# An antibody Fv against a Cro/CI family regulator, mutant by mutant

A lone tryptophan, set in a loop between helices, marked the binding site on the target, a Cro/CI family transcriptional regulator. It shared that surface with other hydrophobic side chains and with several arginines and acidic residues.

Target sequence: MKNRLKVLRAERDWTQAQLAEALQVSRQTVNAIEKGKFDPSLPLAFRAARLFGLPIEQIFSDDRADVGDDVDL

Starting antibody Fv: VH: QVQLQESGPGLVKPSQTLSLTCSFSGFSLDTINHGVGWIRQPSGKGLEWLAHILYLGLKTYNPSLKSRLTISKDTSKNQVSLKITSVTAADTAVYFCAHLNLRELSLDYWGQGTLVTVSS VL: DIQMTQSTSSLSASVGDRVTITCRASQSISGYLNWYQQKPGKAVKLLIYYASTLQSGVPSRFSGSGSGTDYTLTISSLQQEDFATYFCQQAWNHPGTFGQGTKLEIK

In silico complex, binder last:
Amino acid sequence: MKNRLKVLRAERDWTQAQLAEALQVSRQTVNAIEKGKFDPSLPLAFRAARLFGLPIEQIFSDDRADVGDDVDL
Amino acid sequence: QVQLQESGPGLVKPSQTLSLTCSFSGFSLDTINHGVGWIRQPSGKGLEWLAHILYLGLKTYNPSLKSRLTISKDTSKNQVSLKITSVTAADTAVYFCAHLNLRELSLDYWGQGTLVTVSS
Amino acid sequence: DIQMTQSTSSLSASVGDRVTITCRASQSISGYLNWYQQKPGKAVKLLIYYASTLQSGVPSRFSGSGSGTDYTLTISSLQQEDFATYFCQQAWNHPGTFGQGTKLEIK
Repeated sequence: MKNRLKVLRAERDWTQAQLAEALQVSRQTVNAIEKGKFDPSLPLAFRAARLFGLPIEQIFSDDRADVGDDVDL
Repeated sequence: QVQLQESGPGLVKPSQTLSLTCSFSGFSLDTINHGVGWIRQPSGKGLEWLAHILYLGLKTYNPSLKSRLTISKDTSKNQVSLKITSVTAADTAVYFCAHLNLRELSLDYWGQGTLVTVSS
Repeated sequence: DIQMTQSTSSLSASVGDRVTITCRASQSISGYLNWYQQKPGKAVKLLIYYASTLQSGVPSRFSGSGSGTDYTLTISSLQQEDFATYFCQQAWNHPGTFGQGTKLEIK
């Protein structure tokens, strides 16, 4: 799952700690999501959408490149 | 039940700082569902979103104006303020505050607006 | 920034007319489009959000439609109190930009 959490946070000059507090998760959780190491739960994704004032699909997308996409046949 | 009202100086000289206050009732900024936004309208022109403030005092600014804008809240008074530095005639407008409904992504209740004129 | 265009700046109509106001986005906004009504000396009023959802307390003669880049506000039978300026606004990306407005005037 691709996400724009880091970009949207940086545009607003918010810290990971501020974002974590607002989303009621650990800073480590925010960092893991931003790095693509962890997908948020659906409730967490909706809280992020409300916080950024954006549609959820503007923050999170199910658009992920497949590792084997270049295989010809 | 949601109500908002703007107050401001009416007249500001060029290069000074414009300060505006929004007093509101019928909601609070203690949950993630609510924000207070500022929108302006120059005479005979369209509406421009300036900034909003929400839960925990988190702020979002229009990128084109960000260096000149400061939004803040006083939760104990149900007030939000906006400051615009280094004003010019281009900042002459009616200024509105509005309730940002973050579930709907809309400005569902607005104040009446306050006119600010930047003039020598 | 997403530009919102209301190609008609003013429109003349009579009470009882069916009126359609159009709004075009510079890119697809996936239905994240709001409509507002502005009258002199009055607070701006939200009419419709998410393209077609009527705000509570707004008369049913107002309706919204559209998808992608093209959106419309329709007033099915114009009333005297409907003479105002109407703005669209996209809520797809920040900053939420507005159209320049369409003034609805009495004929």

Nothing was tested at the bench, and every structure and outcome here was computed. Residues are numbered sequentially along each chain, not by an antibody scheme. Binder residues carry the label VH or VL, and unlabelled residues belong to the target.

In the starting model, CDR-H2 lay against the target from Arg12 to Ala22 and reached Leu51. CDR-H1 and CDR-H3 met the helix bearing Arg50, while VL covered Pro55, Glu57 and Gln58.

## VH L54T + VH L56F

There was reason to expect that VH L54T + VH L56F made binding far weaker. In CDR-H2, VH Leu54 had rested on Leu51, and VH Leu56 on Glu21 and Ala22. With a small polar threonine and a bulky phenylalanine in their places, the complex could not be modelled reliably, so neither mutation could be singled out. The starting design remained the parent sequence.

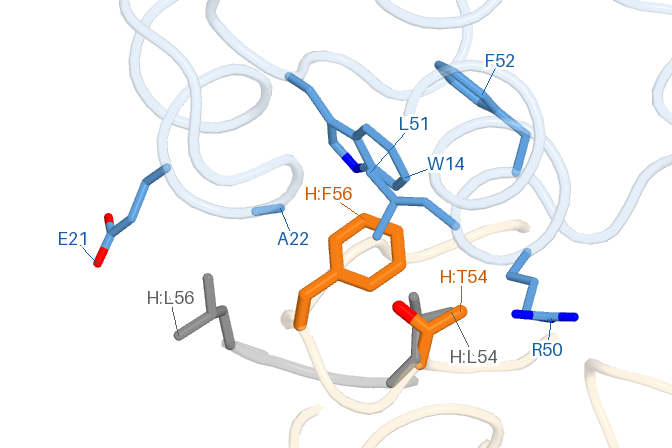
VH L54T + VH L56F overlaid on the earlier pose near Glu21, Ala22 and Leu51, with old side chains gray, new ones orange and target residues blue. Here and below, any dashes link polar atoms that lie close in one sampled model; the discussion ignores those that don't recur across predictions.

## VH L56G + VH K59A

VH L56G + VH K59A yielded a binder predicted to be about equivalent to the parent sequence. Glycine gave up the contacts of VH Leu56 with Glu21 and Ala22, suggesting that they mattered little. VH Ala59 kept the lysine's hydrogen bond to Trp14, which came from the binder's backbone and needed no long side chain. Neither mutation was kept.

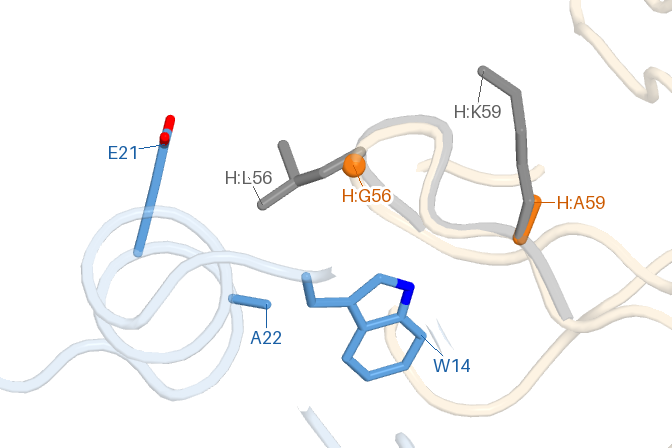
VH L56G + VH K59A beside Trp14, Glu21 and Ala22.

## VH L58I

With VH L58I in place, the binder was predicted to fall far below the parent sequence. VH Leu58, in CDR-H2, had nestled among Trp14, Gln18 and Leu51, whereas the mutant had no dependable pose. Isoleucine is as large as leucine but branches nearer the backbone, so this spot probably depended on shape as well as hydrophobicity. The leucine stayed.

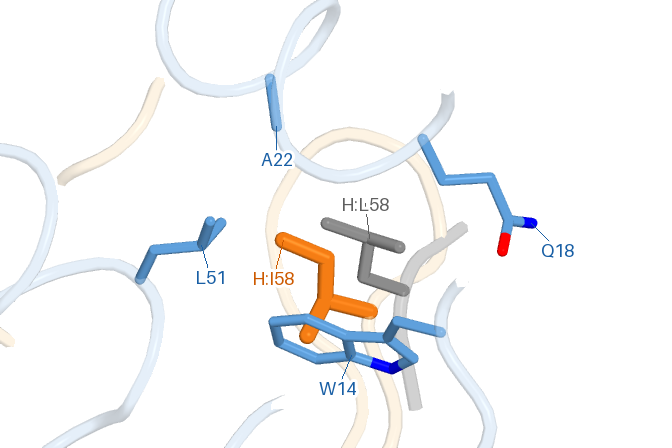
VH L58I overlaid on the earlier pose among Trp14, Gln18 and Leu51.

## VH L58Y

When VH L58Y was introduced, predicted binding was greatly weakened. Again no trustworthy pose emerged. Tyrosine's rigid ring and polar hydroxyl may have fitted poorly where leucine had lain between Trp14, Gln18 and Leu51. The mutant was dropped.

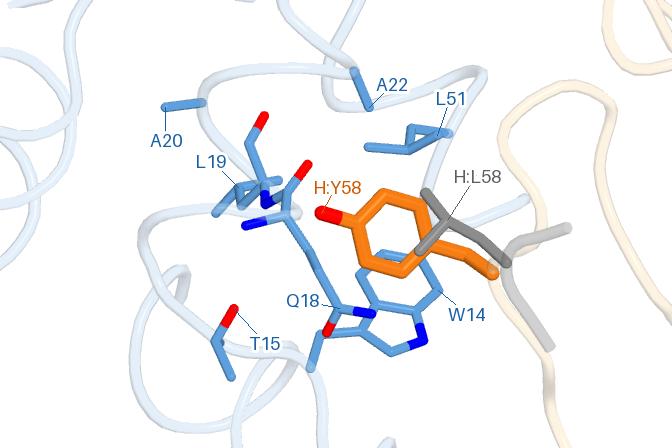
VH L58Y overlaid on the earlier pose near Trp14, Gln18, Ala22 and Leu51.

## VH I32L + VH L54Y

There was reason to expect that VH I32L + VH L54Y weakened binding, though with some doubt. In CDR-H1, VH Ile32 had touched Arg47, Arg50 and Leu51, and leucine lost Arg50. VH Tyr54 kept the contact with Leu51 and added Trp14. Either the lost packing or the extra bulk could have been costly, and the parent sequence stood.

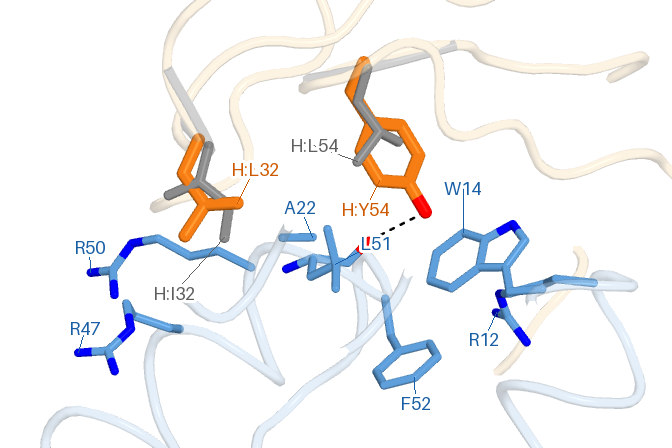
VH I32L + VH L54Y with Trp14, Arg47, Arg50 and Leu51.

## VL W92Y

VL W92Y, applied to the parent sequence, yielded a binder predicted to be tighter. In CDR-L3, VL Trp92 had spread over Pro55, Glu57 and Gln58, with its backbone hydrogen-bonded to Gln58. Tyrosine packed against Gln58 alone, but kept that bond and added another to the same residue. The new bond may have offset the smaller ring, although the contacts did not fully explain a net gain. This mutant became the parent sequence.

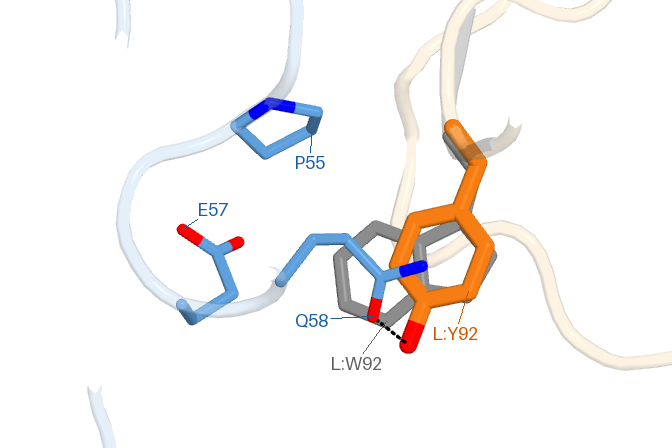
VL W92Y beside Pro55, Glu57 and Gln58.

## VH L102T + VL G96F

With VH L102T + VL G96F in place, the binder was predicted to outperform the parent sequence. VH Thr102, in CDR-H3, lay against Arg50 as leucine had. VL Phe96 put a ring into CDR-L3 where glycine had made no lasting contact, yet it only grazed Gly53.

Contacts also shifted in CDR-H2. VH Leu54 moved from Leu51 to Phe52, VH Tyr55 gained Leu51, and VH Leu56 gained Trp14, while VH Leu58 lost Gln18 and VH Lys59 lost its bond to Trp14. The benefit may therefore have come from how the whole Fv sat, and could not be assigned to either mutation. Both were carried forward.

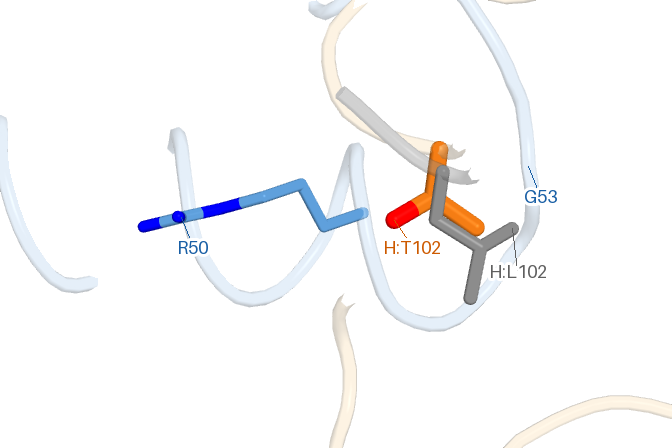
VH L102T with Arg50 and Gly53.

## VL F96D

When VL F96D was introduced into the parent sequence, computed binding fell sharply. Aspartate lost the ring's faint touch on Gly53. Elsewhere, VH Ile32 came away from Leu51, and VL Asn93 from Gln58. This part of CDR-L3 commonly lies where VH meets VL, so the ring may have supported the loops in a place where a partly buried charge was costly. The phenylalanine stayed.

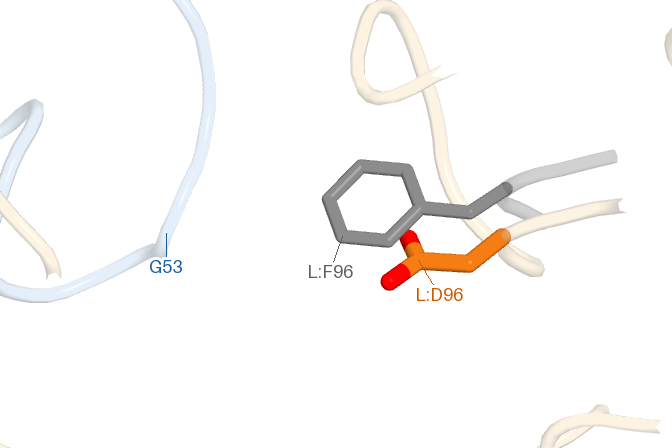
VL F96D near Gly53.

## VH G35Q + VH L54A + VL Y92W

There was reason to expect that VH G35Q + VH L54A + VL Y92W made binding stronger. VH Gly35, in CDR-H1, had made no stable contact, but glutamine hydrogen-bonded to the backbone of Arg50 and Leu51. These lay near the end of a helix, where carbonyl groups are often free to accept bonds from an amide. VH Ala54 gave up leucine's contact with Phe52 and only brushed Leu51, while the restored VL Trp92 again covered Pro55 and Glu57 as well as Gln58.

VH Leu58 regained Gln18, VH Lys59 its bond to Trp14, and VH Thr60 its packing against Arg12. In exchange, VH Ile32 and VH Tyr55 lost Leu51, and VH Leu56 lost Trp14. The glutamine's bonds were a plausible contributor, but no mutant isolated them. All three mutations entered the parent sequence.

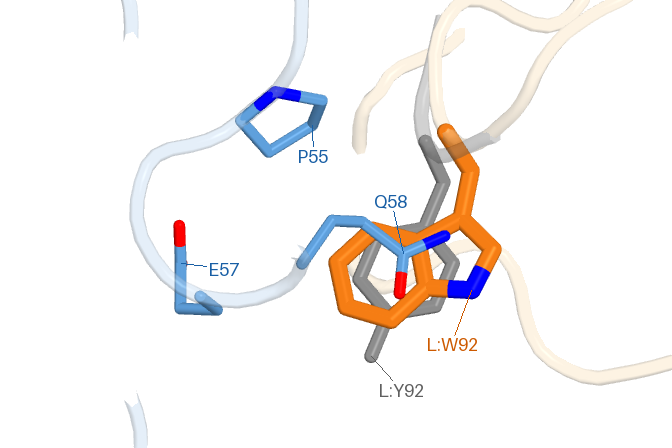
VL Y92W beside Pro55, Glu57 and Gln58.

## VH T60V + VL N93F

VH T60V + VL N93F yielded a binder predicted to be far looser. VH Thr60 had leaned on Arg12, and VL Asn93 had lightly touched Leu54 and Gln58. Both mutations replaced polar groups with hydrocarbon, and phenylalanine added bulk too. Without a reliable pose the cause stayed unresolved, and the pair was discarded.

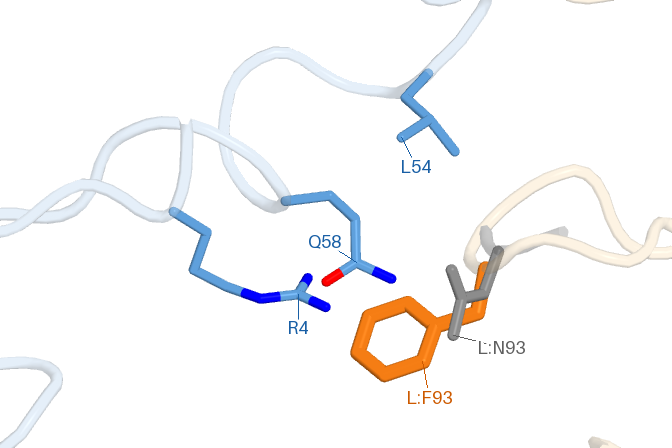
VL N93F overlaid on the earlier pose near the target's Arg4, Leu54 and Gln58.

## VH L58F + VH T102K + VH R103Q

With VH L58F + VH T102K + VH R103Q in place, the binder was predicted to trail the parent sequence by a wide margin. VH Phe58 kept Trp14 and Leu51 and traded Gln18 for Arg12 and Phe52. Its neighbour VH Lys59 lost the backbone bond to Trp14, although VH Ile32 regained Leu51. VH Lys102 still lay against Arg50, now bringing a positive charge, while VH Gln103 lost the arginine's contact there.

A poorly fitting ring would agree with the earlier mutants of VH Leu58, but the CDR-H3 changes may have shared the blame. None was kept.

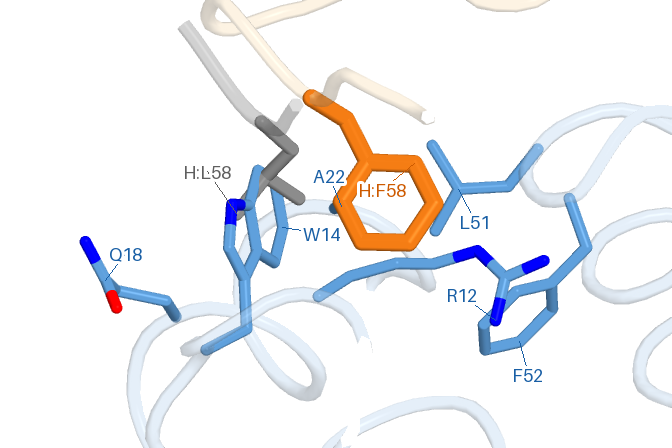
VH L58F among Arg12, Trp14, Gln18, Leu51 and Phe52.

## VH I32L + VH L56N + VL N93Y

When VH I32L + VH L56N + VL N93Y was introduced, modelled binding was weakened. VH Leu32 held Arg47 but exchanged Arg50 for Leu51. VH Asn56 kept Ala22 and lost Glu21, and VH Tyr55 switched from packing against Ala22 to bonding with its backbone. VL Tyr93, like asparagine, merely skimmed Leu54 and Gln58.

Both mutants containing VH I32L had lost that residue's contact with Arg50, hinting that isoleucine suited the helix better, though the mutation was never made alone. The parent sequence was retained.

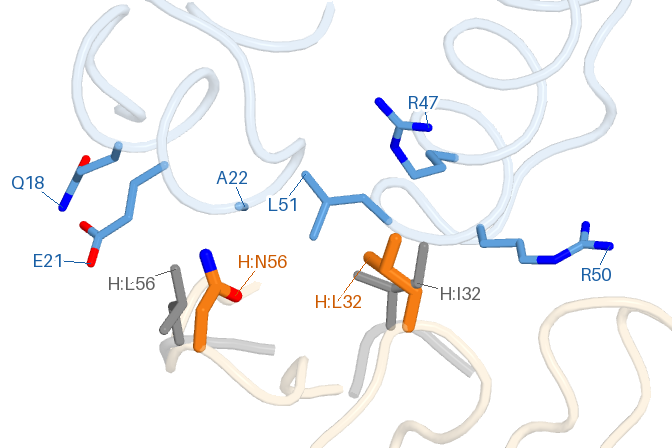
VH I32L + VH L56N with Glu21, Ala22, Arg47, Arg50 and Leu51.

## VH N33E + VL W92D

There was reason to expect that VH N33E + VL W92D made binding neither stronger nor weaker. VH Glu33, in CDR-H1, only grazed Arg50, as asparagine had. VL Asp92 lost the tryptophan's packing but kept the backbone bond to Gln58 and added a second bond, while VH Ile32 regained Leu51. Polar contact may have made up for the missing ring. The pair was not adopted.

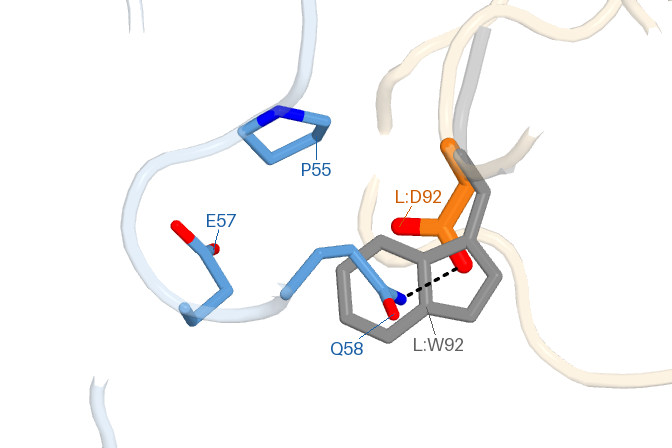
VL W92D beside Pro55, Glu57 and Gln58.

## VL Y32N

VL Y32N yielded a binder computed to be on a par with the parent sequence. In CDR-L1, VL Tyr32 had lain against Pro55 and Glu57 and hydrogen-bonded to the latter, whereas the shorter asparagine reached only Pro55. The bond apparently added little, perhaps because water could satisfy the glutamate equally well. The tyrosine stayed.

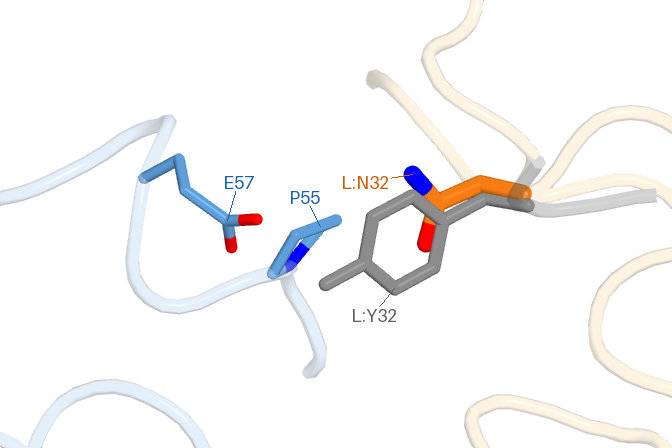
VL Y32N beside Pro55 and Glu57.

## VH N33D + VH R103L

With VH N33D + VH R103L in place, the binder was predicted to match the parent sequence. VH Asp33 turned a glancing contact with Arg50 into a salt bridge. VH Leu103 preserved the packing against Arg50 while removing a nearby positive charge. Both changes looked favourable, so the contacts did not explain the flat result, though water screens exposed charges and may have muted them. Neither was carried forward.

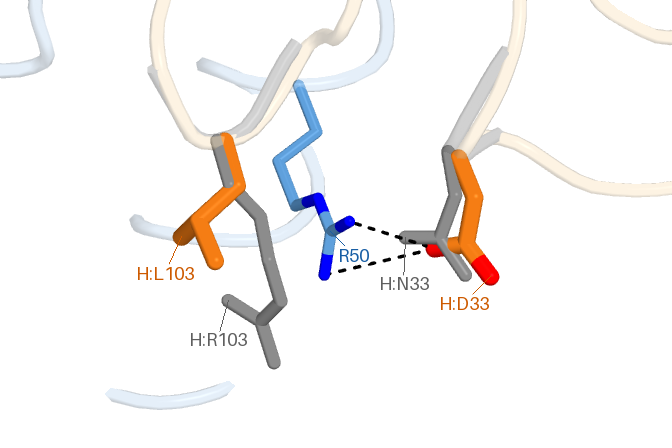
VH N33D + VH R103L around Arg50.

## VH Y55F

When VH Y55F was introduced, predicted binding was left essentially unchanged. Either ring at this CDR-H2 position rested on Ala22, suggesting that the hydroxyl was dispensable. The parent sequence stood.

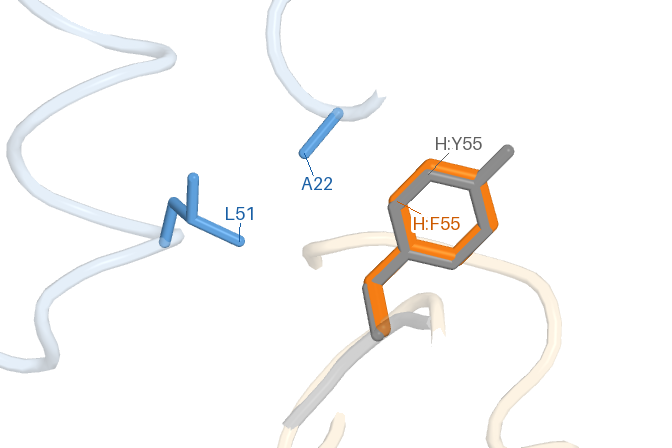
VH Y55F near Ala22 and Leu51.

## The final design

The best design carried VH G35Q + VH L54A + VH L102T + VL G96F, with VL Trp92 back as it began. It was predicted to bind far better than the start, and its interface was modelled with confidence.

Final sequence: VH: QVQLQESGPGLVKPSQTLSLTCSFSGFSLDTINHQVGWIRQPSGKGLEWLAHIAYLGLKTYNPSLKSRLTISKDTSKNQVSLKITSVTAADTAVYFCAHLNTRELSLDYWGQGTLVTVSS VL: DIQMTQSTSSLSASVGDRVTITCRASQSISGYLNWYQQKPGKAVKLLIYYASTLQSGVPSRFSGSGSGTDYTLTISSLQQEDFATYFCQQAWNHPFTFGQGTKLEIK

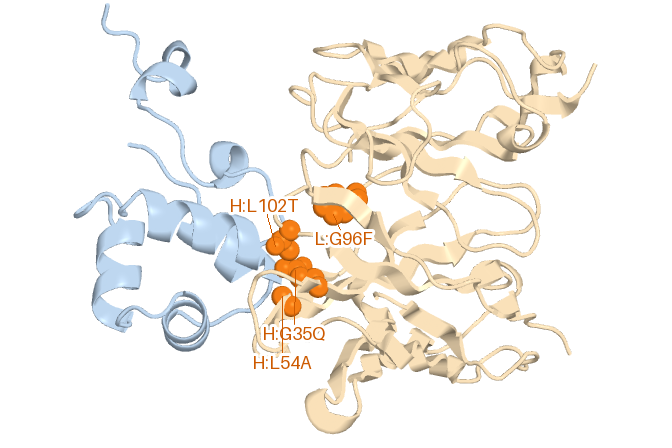
The whole final complex, with the target pale blue, the binder pale orange and side chains that differ from the start as orange spheres.

## What the target wanted from a binder

The predictions most clearly favored VH Leu58, fitted among Trp14, Gln18 and Leu51. As parts of combined changes, they also favored VH Gln35 bonding to the backbone of Arg50 and Leu51, a small VH Ala54, VH Thr102 against Arg50, and an aromatic VL Phe96. VH Ile32, VH Thr60 and VL Asn93 seemed best left alone, though each was changed only alongside others.

Several contacts were never varied, so their worth remained unknown. VH Lys66 formed a salt bridge with Asp13, VH Leu105 covered Gly53 to Pro55, and VL His94 hydrogen-bonded to Arg12 and the backbone of Gly53.

The models allowed more freedom at VH positions 33, 55, 56, 59 and 103 and at VL positions 32 and 92, and better charge pairing around Arg50 brought no evident gain. They argued most directly against isoleucine or tyrosine at VH position 58 and aspartate at VL position 96.